Substitutions in a minibinder against a carboxymuconolactone decarboxylase-like protein

The target is a carboxymuconolactone decarboxylase-like domain-containing protein.

Target sequence: MPGQAAVSTAAGQKTVKRKVNSLGYPLLMPTTQPRLSFLAVPTEDNAHEGVKKLWSKAEANMGFVPNVFRAQALNGEQFLAWWNYFNLLVNKEGGLSNAERELLAVVVSGLNRCVYCAVSHGAALREFSGDAVKADAVAVNWRQAELSEREQAMCAYAEKLTLRPAEMTEADLAPLRAAGLSDEAILEAVQVIAMFNMTNRVSSALGFVPNPEYHIQSR

Starting binder sequence: GELNFPQRQRVVQLIRDLVRAAAAGDTAAIQRLLGQLREALKPASPEELDGFENRFKRRAGSEPEADQPRIREAGKEFLKVLEEAQ

The two are predicted to dock like this:
Amino acid sequence: MPGQAAVSTAAGQKTVKRKVNSLGYPLLMPTTQPRLSFLAVPTEDNAHEGVKKLWSKAEANMGFVPNVFRAQALNGEQFLAWWNYFNLLVNKEGGLSNAERELLAVVVSGLNRCVYCAVSHGAALREFSGDAVKADAVAVNWRQAELSEREQAMCAYAEKLTLRPAEMTEADLAPLRAAGLSDEAILEAVQVIAMFNMTNRVSSALGFVPNPEYHIQSR
Amino acid sequence: GELNFPQRQRVVQLIRDLVRAAAAGDTAAIQRLLGQLREALKPASPEELDGFENRFKRRAGSEPEADQPRIREAGKEFLKVLEEAQ
């Protein structure tokens, strides 16, 4: 063998190493799995059984497992409790439509500059509104999107609650009531906004990477 | 699942178009889209089919209340397509 410098250490130097470039970045080619989180991510062998059932359902429903379902799974019981509430709040029928809940999700995520949540819920907003042009604009600057008066009232409320929570007063509800939101819908909107402020912070703090499928979904 | 990602994305696009056609009362478009859904869903598993019923409902919920009777009628036809695929 050319380059075997006689030897014992040279033979040990042929072990396969992880492929990174000289600057420590992952290789550009898809020969390794991209890192999903700054933290450890459970595997099939050590993940909570209930979490694995959720992964299977997501695969069937979406065609992939959202990376957040893996990235948040270090404490399976805690994650499943959070998912149960999130799913009830965002995905089930209520006082707001699914498109309206995703509008709030995208507005909040754009304001907080959360890559994961803006990308993943941008896809959901495209699907449930049927309007990719609006969804893209909302993710960057909702004031430049073509929105109904009701949608504008919701986005303005989401912005103030996100950026200035200490300044909220009862008067802030008036535009939502004028737009036709019932007390139940207002509570739902507030809880959606608060939920995405939580998940934006978790995702950004821990470097969650959105699945590639979200970028092209429902365009 | 049995569908790959492009096949799944096509079904979702057909669902969006079906909801729009139903809201508009476009009977010819509804029938064409149901036929396209029949073909697109042939390889789908039962679990995938259940998921597409839910996606129809969630997409339909964004349409004006005035259009909901027509959308519900198209939804009944879509449910028959899902049942045929099982």

Nothing here was measured; all structures and outcomes are computed predictions.

Do F5L and Q9V together reduce binding to the target? Yes, predicted binding falls far below that of the starting design. In the binder's first helix, Phe5 rests against target Glu213 and Ile216, and Gln9 against target Gln217. The variant has no reliable placement on the target, and this pair alone cannot show which substitution is responsible. The start remains the running best.

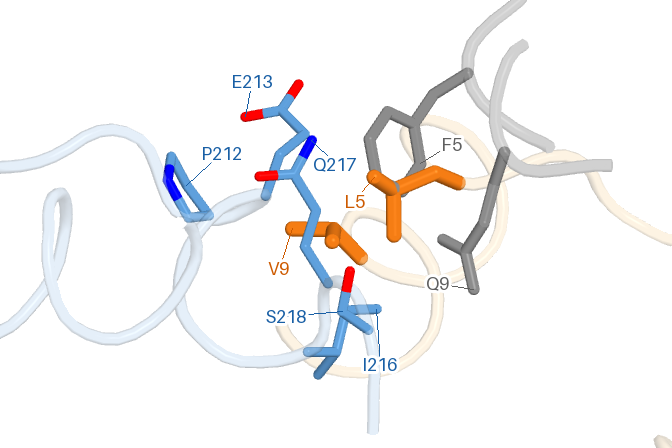
F5L and Q9V near target Glu213, Ile216 and Gln217, with old side chains gray, new ones orange and target residues blue. Throughout, dashed lines are the polar contacts of just the one model drawn; only those that persist from model to model count as bonds in the text.

If F5L alone went into the binder, would the complex be more or less stable? Much less stable, the prediction says, again without a dependable bound arrangement. Leucine is still hydrophobic, but it probably cannot cover target Glu213 and Ile216 as the broad aromatic ring does. Phe5 stays.

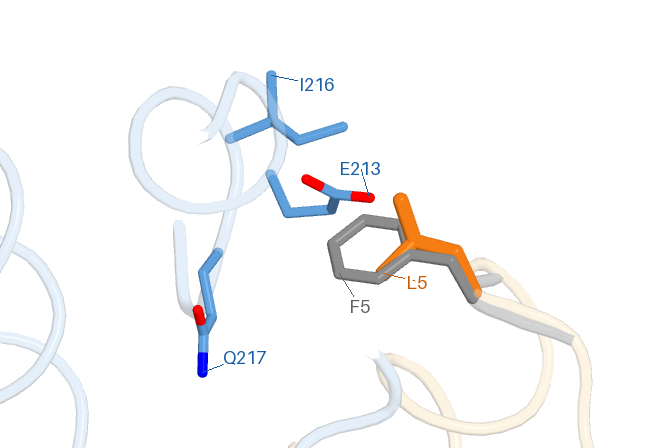
F5L laid onto the earlier pose, beside target Glu213, Ile216 and Gln217.

If we swap in E47L, does the binder hold onto the target any differently? Yes, its predicted hold weakens. Glu47, in the binder's third helix, lies against target Ala60. The leucine variant cannot be placed with confidence, so there are no new contacts to explain the loss. Glu47 is retained.

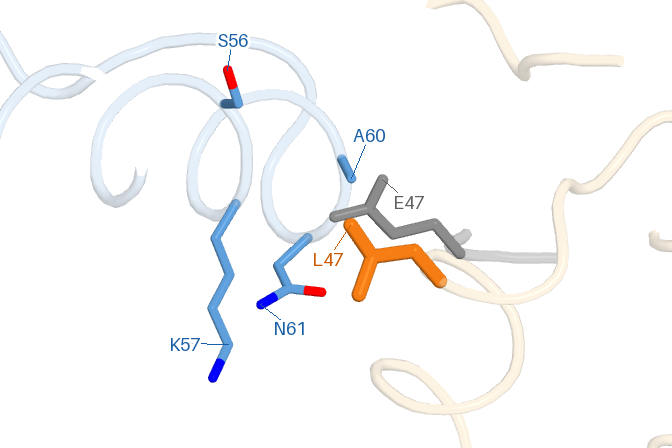
E47L near target Lys57, Ala60 and Asn61.

Is binding better after R16Q, or not? Better, according to the prediction. Arg16 in the binder's first helix leans on target Gly130, whereas the shorter, neutral glutamine hydrogen-bonds to target Ser218. Binder Arg59 also gains contact with target Ser129 and Gly130, while binder Glu48 leaves target Ala60. The new bond and packing plausibly outweigh that loss, and this variant becomes the running best.

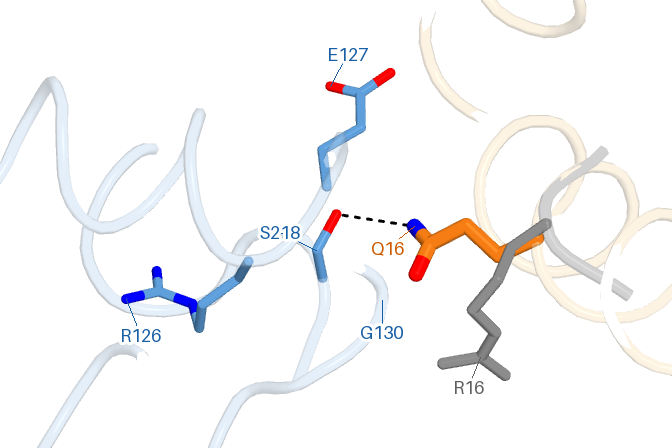
R16Q with target Arg126, Glu127, Gly130 and Ser218.

Is the R8I version a better binder than the running best? Yes, it is predicted to be far better. Arg8 in the binder's first helix hydrogen-bonds to the backbone of target Ala60 and Asn61 and touches Met62 and Gly63. Isoleucine keeps only the Met62 contact. A compact hydrophobic group may suit that methionine better than a flexible, charged one that must shed water to form its bonds. R8I is carried forward.

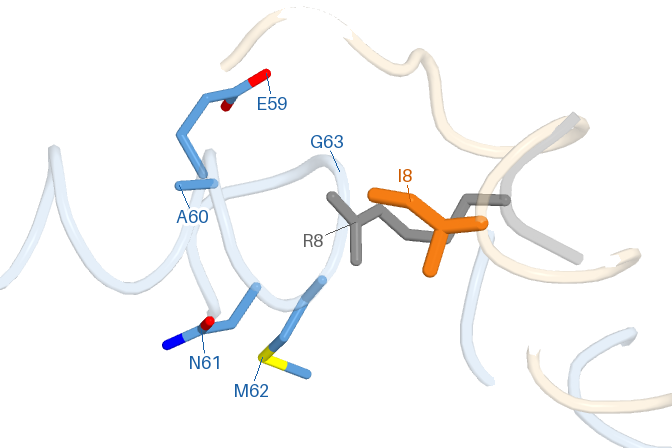
R8I beside target Ala60, Asn61, Met62 and Gly63.

Do R20S and E48P together reduce binding? Yes, predicted binding drops sharply, and no credible complex emerges. Binder Arg20, in the first helix, hydrogen-bonds to the backbone of target Gly130, and binder Glu48, in the third, is back against target Ala60 in the running best. Serine may be too short for that bond, and proline may distort the helix, but the effects cannot be separated. Neither is kept.

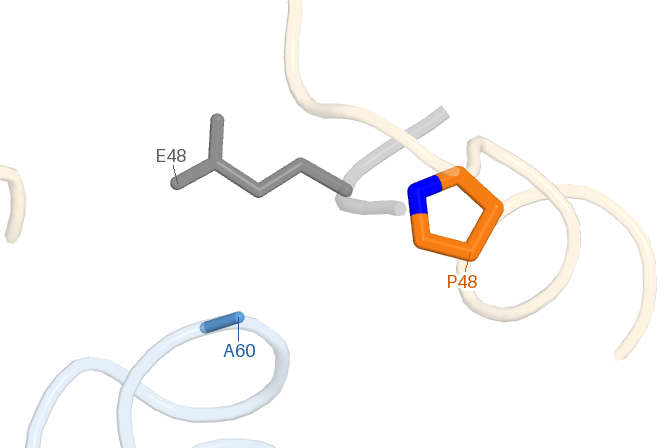
E48P laid onto the earlier pose, beside target Ala60.

If R59Q went into the binder, would the complex be more or less stable? Far less stable in the model, which finds no convincing way to seat the variant. Arg59 in the binder's third helix lies against target Phe128. Arginine's long, positively charged side chain often pairs well with aromatic rings, and glutamine may lack the necessary reach or charge. Arg59 stays.

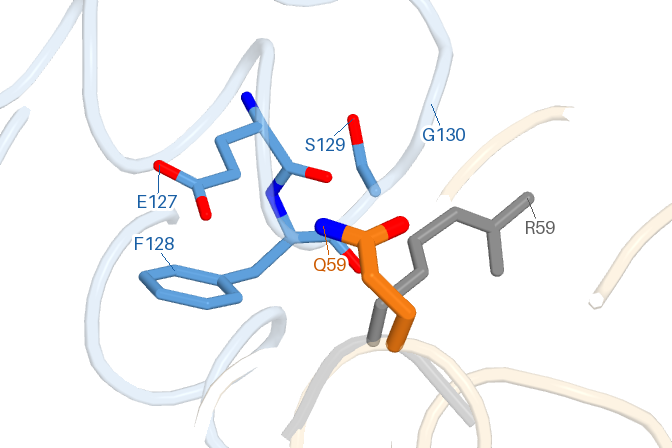
R59Q laid onto the earlier pose, by target Glu127 through Gly130.

If we swap in Q9L, does the binder hold on any differently? Yes, it is predicted to lose much of its hold, and its position becomes uncertain. Binder Gln9 sits against target Gln217, a polar neighbor that presumably suits another amide better than leucine's hydrocarbon. The substitution is dropped.

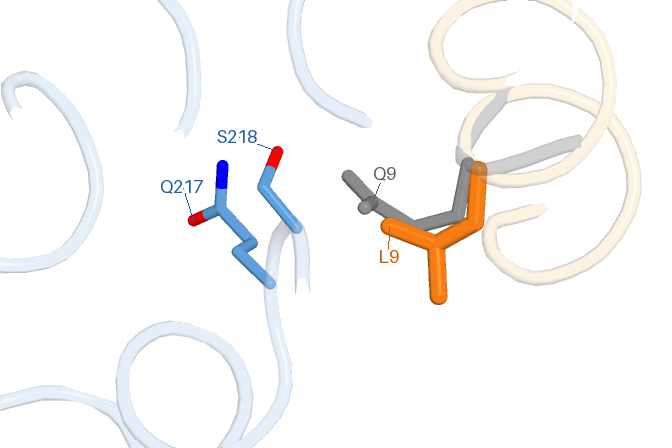
Q9L laid onto the earlier pose, near target Gln217 and Ser218.

Is binding better after E48N and R58K, or not? Better, yes, as modelled. Both lie in the binder's third helix. Where Glu48 simply touches target Ala60, Asn48 hydrogen-bonds to its backbone. Lys58 preserves arginine's hydrogen bond to target Asn91 and its packing against Asn91, Asn98 and Phe128. The added bond could explain the gain, but neither substitution is isolated here. Both enter the running best.

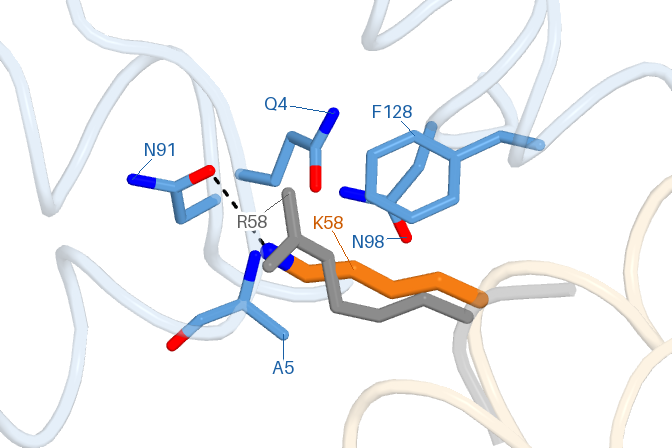
R58K among target Asn91, Asn98 and Phe128.

Is the F5D version a better binder than the running best? No, it is expected to be far poorer, with no trustworthy bound position. Binder Phe5 now nestles among target Gly63, Phe64, Glu213, Ile216 and Gln217. Aspartate would likely leave that surface uncovered and bring a negative charge near Glu213. Phe5 is retained.

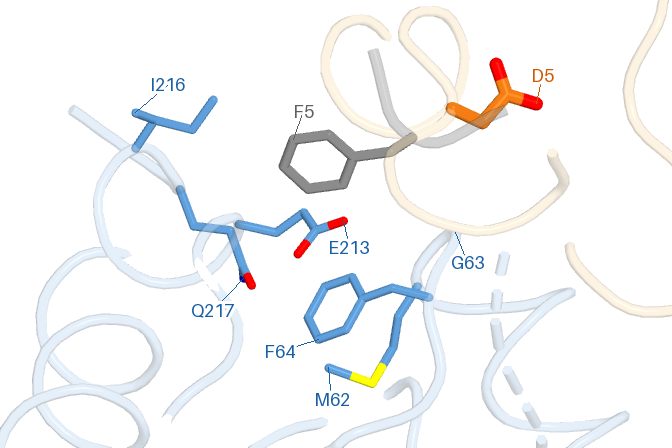
F5D laid onto the earlier pose, among target Gly63, Phe64, Glu213, Ile216 and Gln217.

Does R59L reduce binding to the target? Yes, it reduces predicted binding. Binder Arg59 now stretches along target Phe128, Ser129 and Gly130, while leucine meets only Glu127 and Phe128. The binder shifts, and its Gln9 and Gln16 gain hydrogen bonds to the backbone of target Ser218 and Glu127, respectively. These apparently fail to make up for the arginine, which stays.

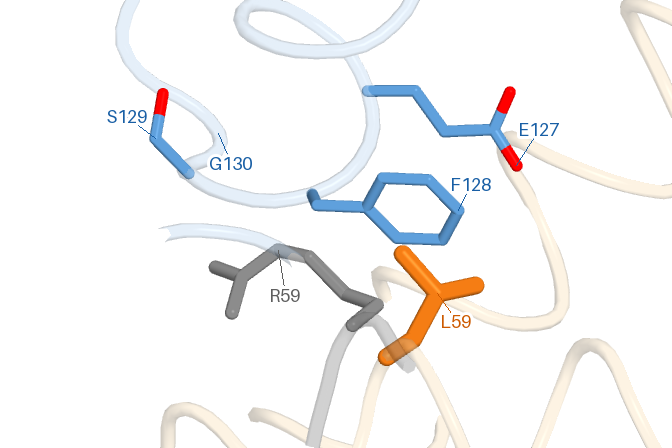
R59L beside target Glu127, Phe128, Ser129 and Gly130.

If E47F went into the binder, would the complex be more or less stable? Less stable, by prediction. Binder Glu47 only grazes target Ala60 and Asn61, and phenylalanine finds no lasting partner. Binder Asn48 trades its bond to the target's Ala60 backbone for one to Asn61, and the backbone of binder Gly1 bonds to target Glu59. As leucine also loses here, this peripheral position may prefer a polar side chain. Glu47 stays.

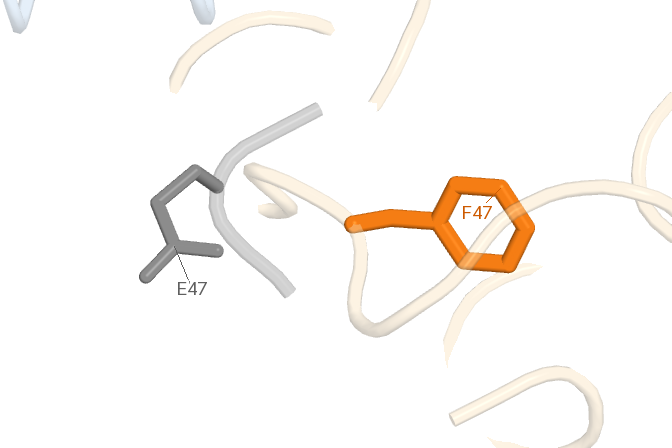
E47F with the old binder laid onto the new pose and no target residue close enough to draw.

If we swap in R59Y, does the binder hold on any differently? Yes, its computed hold is much weaker. Tyrosine hydrogen-bonds to target Glu127 and touches Phe128 but gives up Ser129 and Gly130. Binder Gln9 and Gln16 gain the same bonds as with R59L. However, binder Val12 leaves target Glu127, and binder Lys58 and Ser62 lose their respective bonds to target Asn91 and the Phe128 backbone. The bulky ring seems to unsettle its neighbors and is not kept.

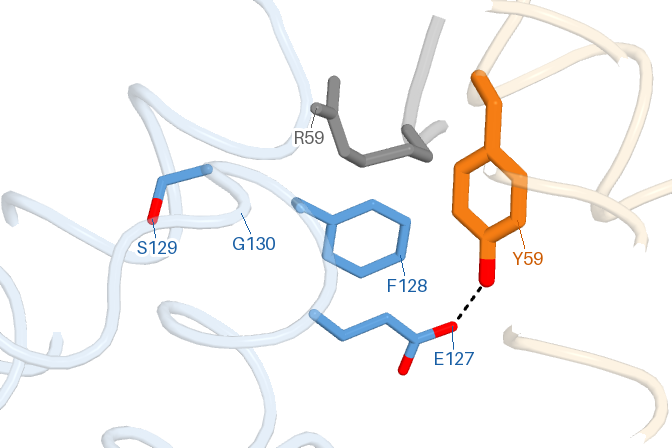
R59Y beside target Glu127, Phe128, Ser129 and Gly130.

Is binding better after Q9V alone, or not? It is predicted to be far worse, with no well-defined complex. Like leucine, valine offers no polar group to target Gln217, and its short, branched shape is also less suited to a helix. Binder Gln9 stays, its amide probably being what matters.

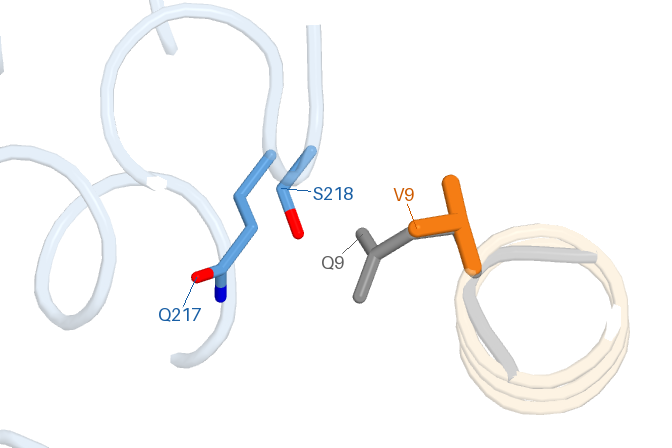
Q9V laid onto the earlier pose, near target Gln217 and Ser218.

Is the K58E version a better binder than the running best? No, it is a much poorer one in the prediction. Glutamate still touches target Asn98 and Phe128 but loses lysine's hydrogen bond to Asn91, and binder Arg59 slips off target Gly130. Both arginine and lysine make that bond, suggesting a need for a long, positively charged donor. Lys58 is retained.

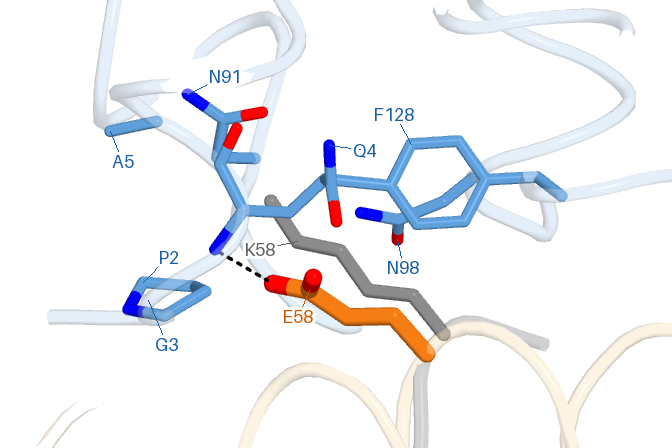
K58E among target Asn91, Asn98 and Phe128.

Does N48Q reduce binding to the target? No, it increases predicted binding. Glutamine keeps asparagine's hydrogen bond to the backbone of target Ala60 and also packs against that residue, while binder Gln16 gains a bond to the backbone of target Glu127. The extra methylene may allow bonding and packing at once. This variant becomes the running best.

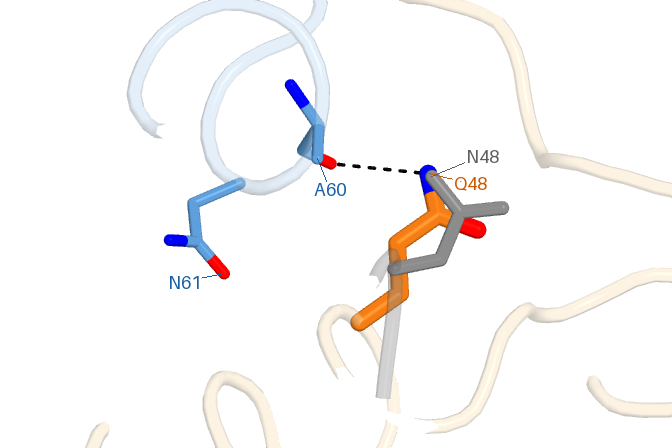
N48Q beside target Ala60 and Asn61.

If R59S went into the binder, would the complex be more or less stable? Less stable, as computed. Serine hydrogen-bonds to the backbone of target Glu127, and binder Gln16 gains a bond to that of target Arg126, but arginine's packing along target Phe128, Ser129 and Gly130 disappears. That coverage appears to be worth more than the added bonds, so Arg59 stays.

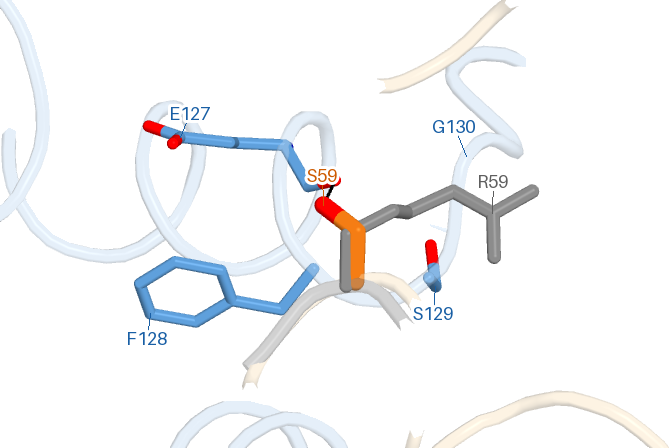
R59S beside target Glu127, Phe128, Ser129 and Gly130.

The best design overall carries R8I, R16Q, E48Q (by way of Asn48) and R58K. It is predicted to bind far better than the start, with a confidently modelled interface.

Final binder sequence: GELNFPQIQRVVQLIQDLVRAAAAGDTAAIQRLLGQLREALKPASPEQLDGFENRFKKRAGSEPEADQPRIREAGKEFLKVLEEAQ

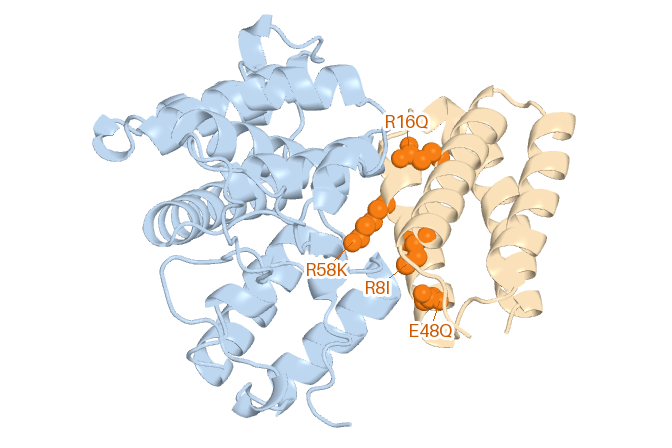
The whole final complex, with the target pale blue, the binder pale orange and side chains that differ from the start as orange spheres.

In the binder's first helix, the predictions favor aromatic Phe5 against target Phe64, Glu213 and Ile216, hydrophobic Ile8 against target Met62, and neutral, polar Gln9 and Gln16 beside target Gln217 and Glu127. In the third helix, they favor Gln48 bonding to the backbone of target Ala60, a long positive side chain at position 58 reaching target Asn91, and Arg59 lying along target Phe128 through Gly130.

Binder Val12 and Arg55 also meet target Glu127, the latter through a salt bridge, and binder Arg20, Arg55 and Ser62 bond to the target backbone at Gly130, Asn61 and Phe128, respectively, though none of these is varied alone. In the binder, the predictions argue against smaller side chains at position 5, hydrophobic ones at 9 or 47, a negative charge at 58, the combination of Ser20 and Pro48, and every replacement tried for Arg59, even those that add hydrogen bonds.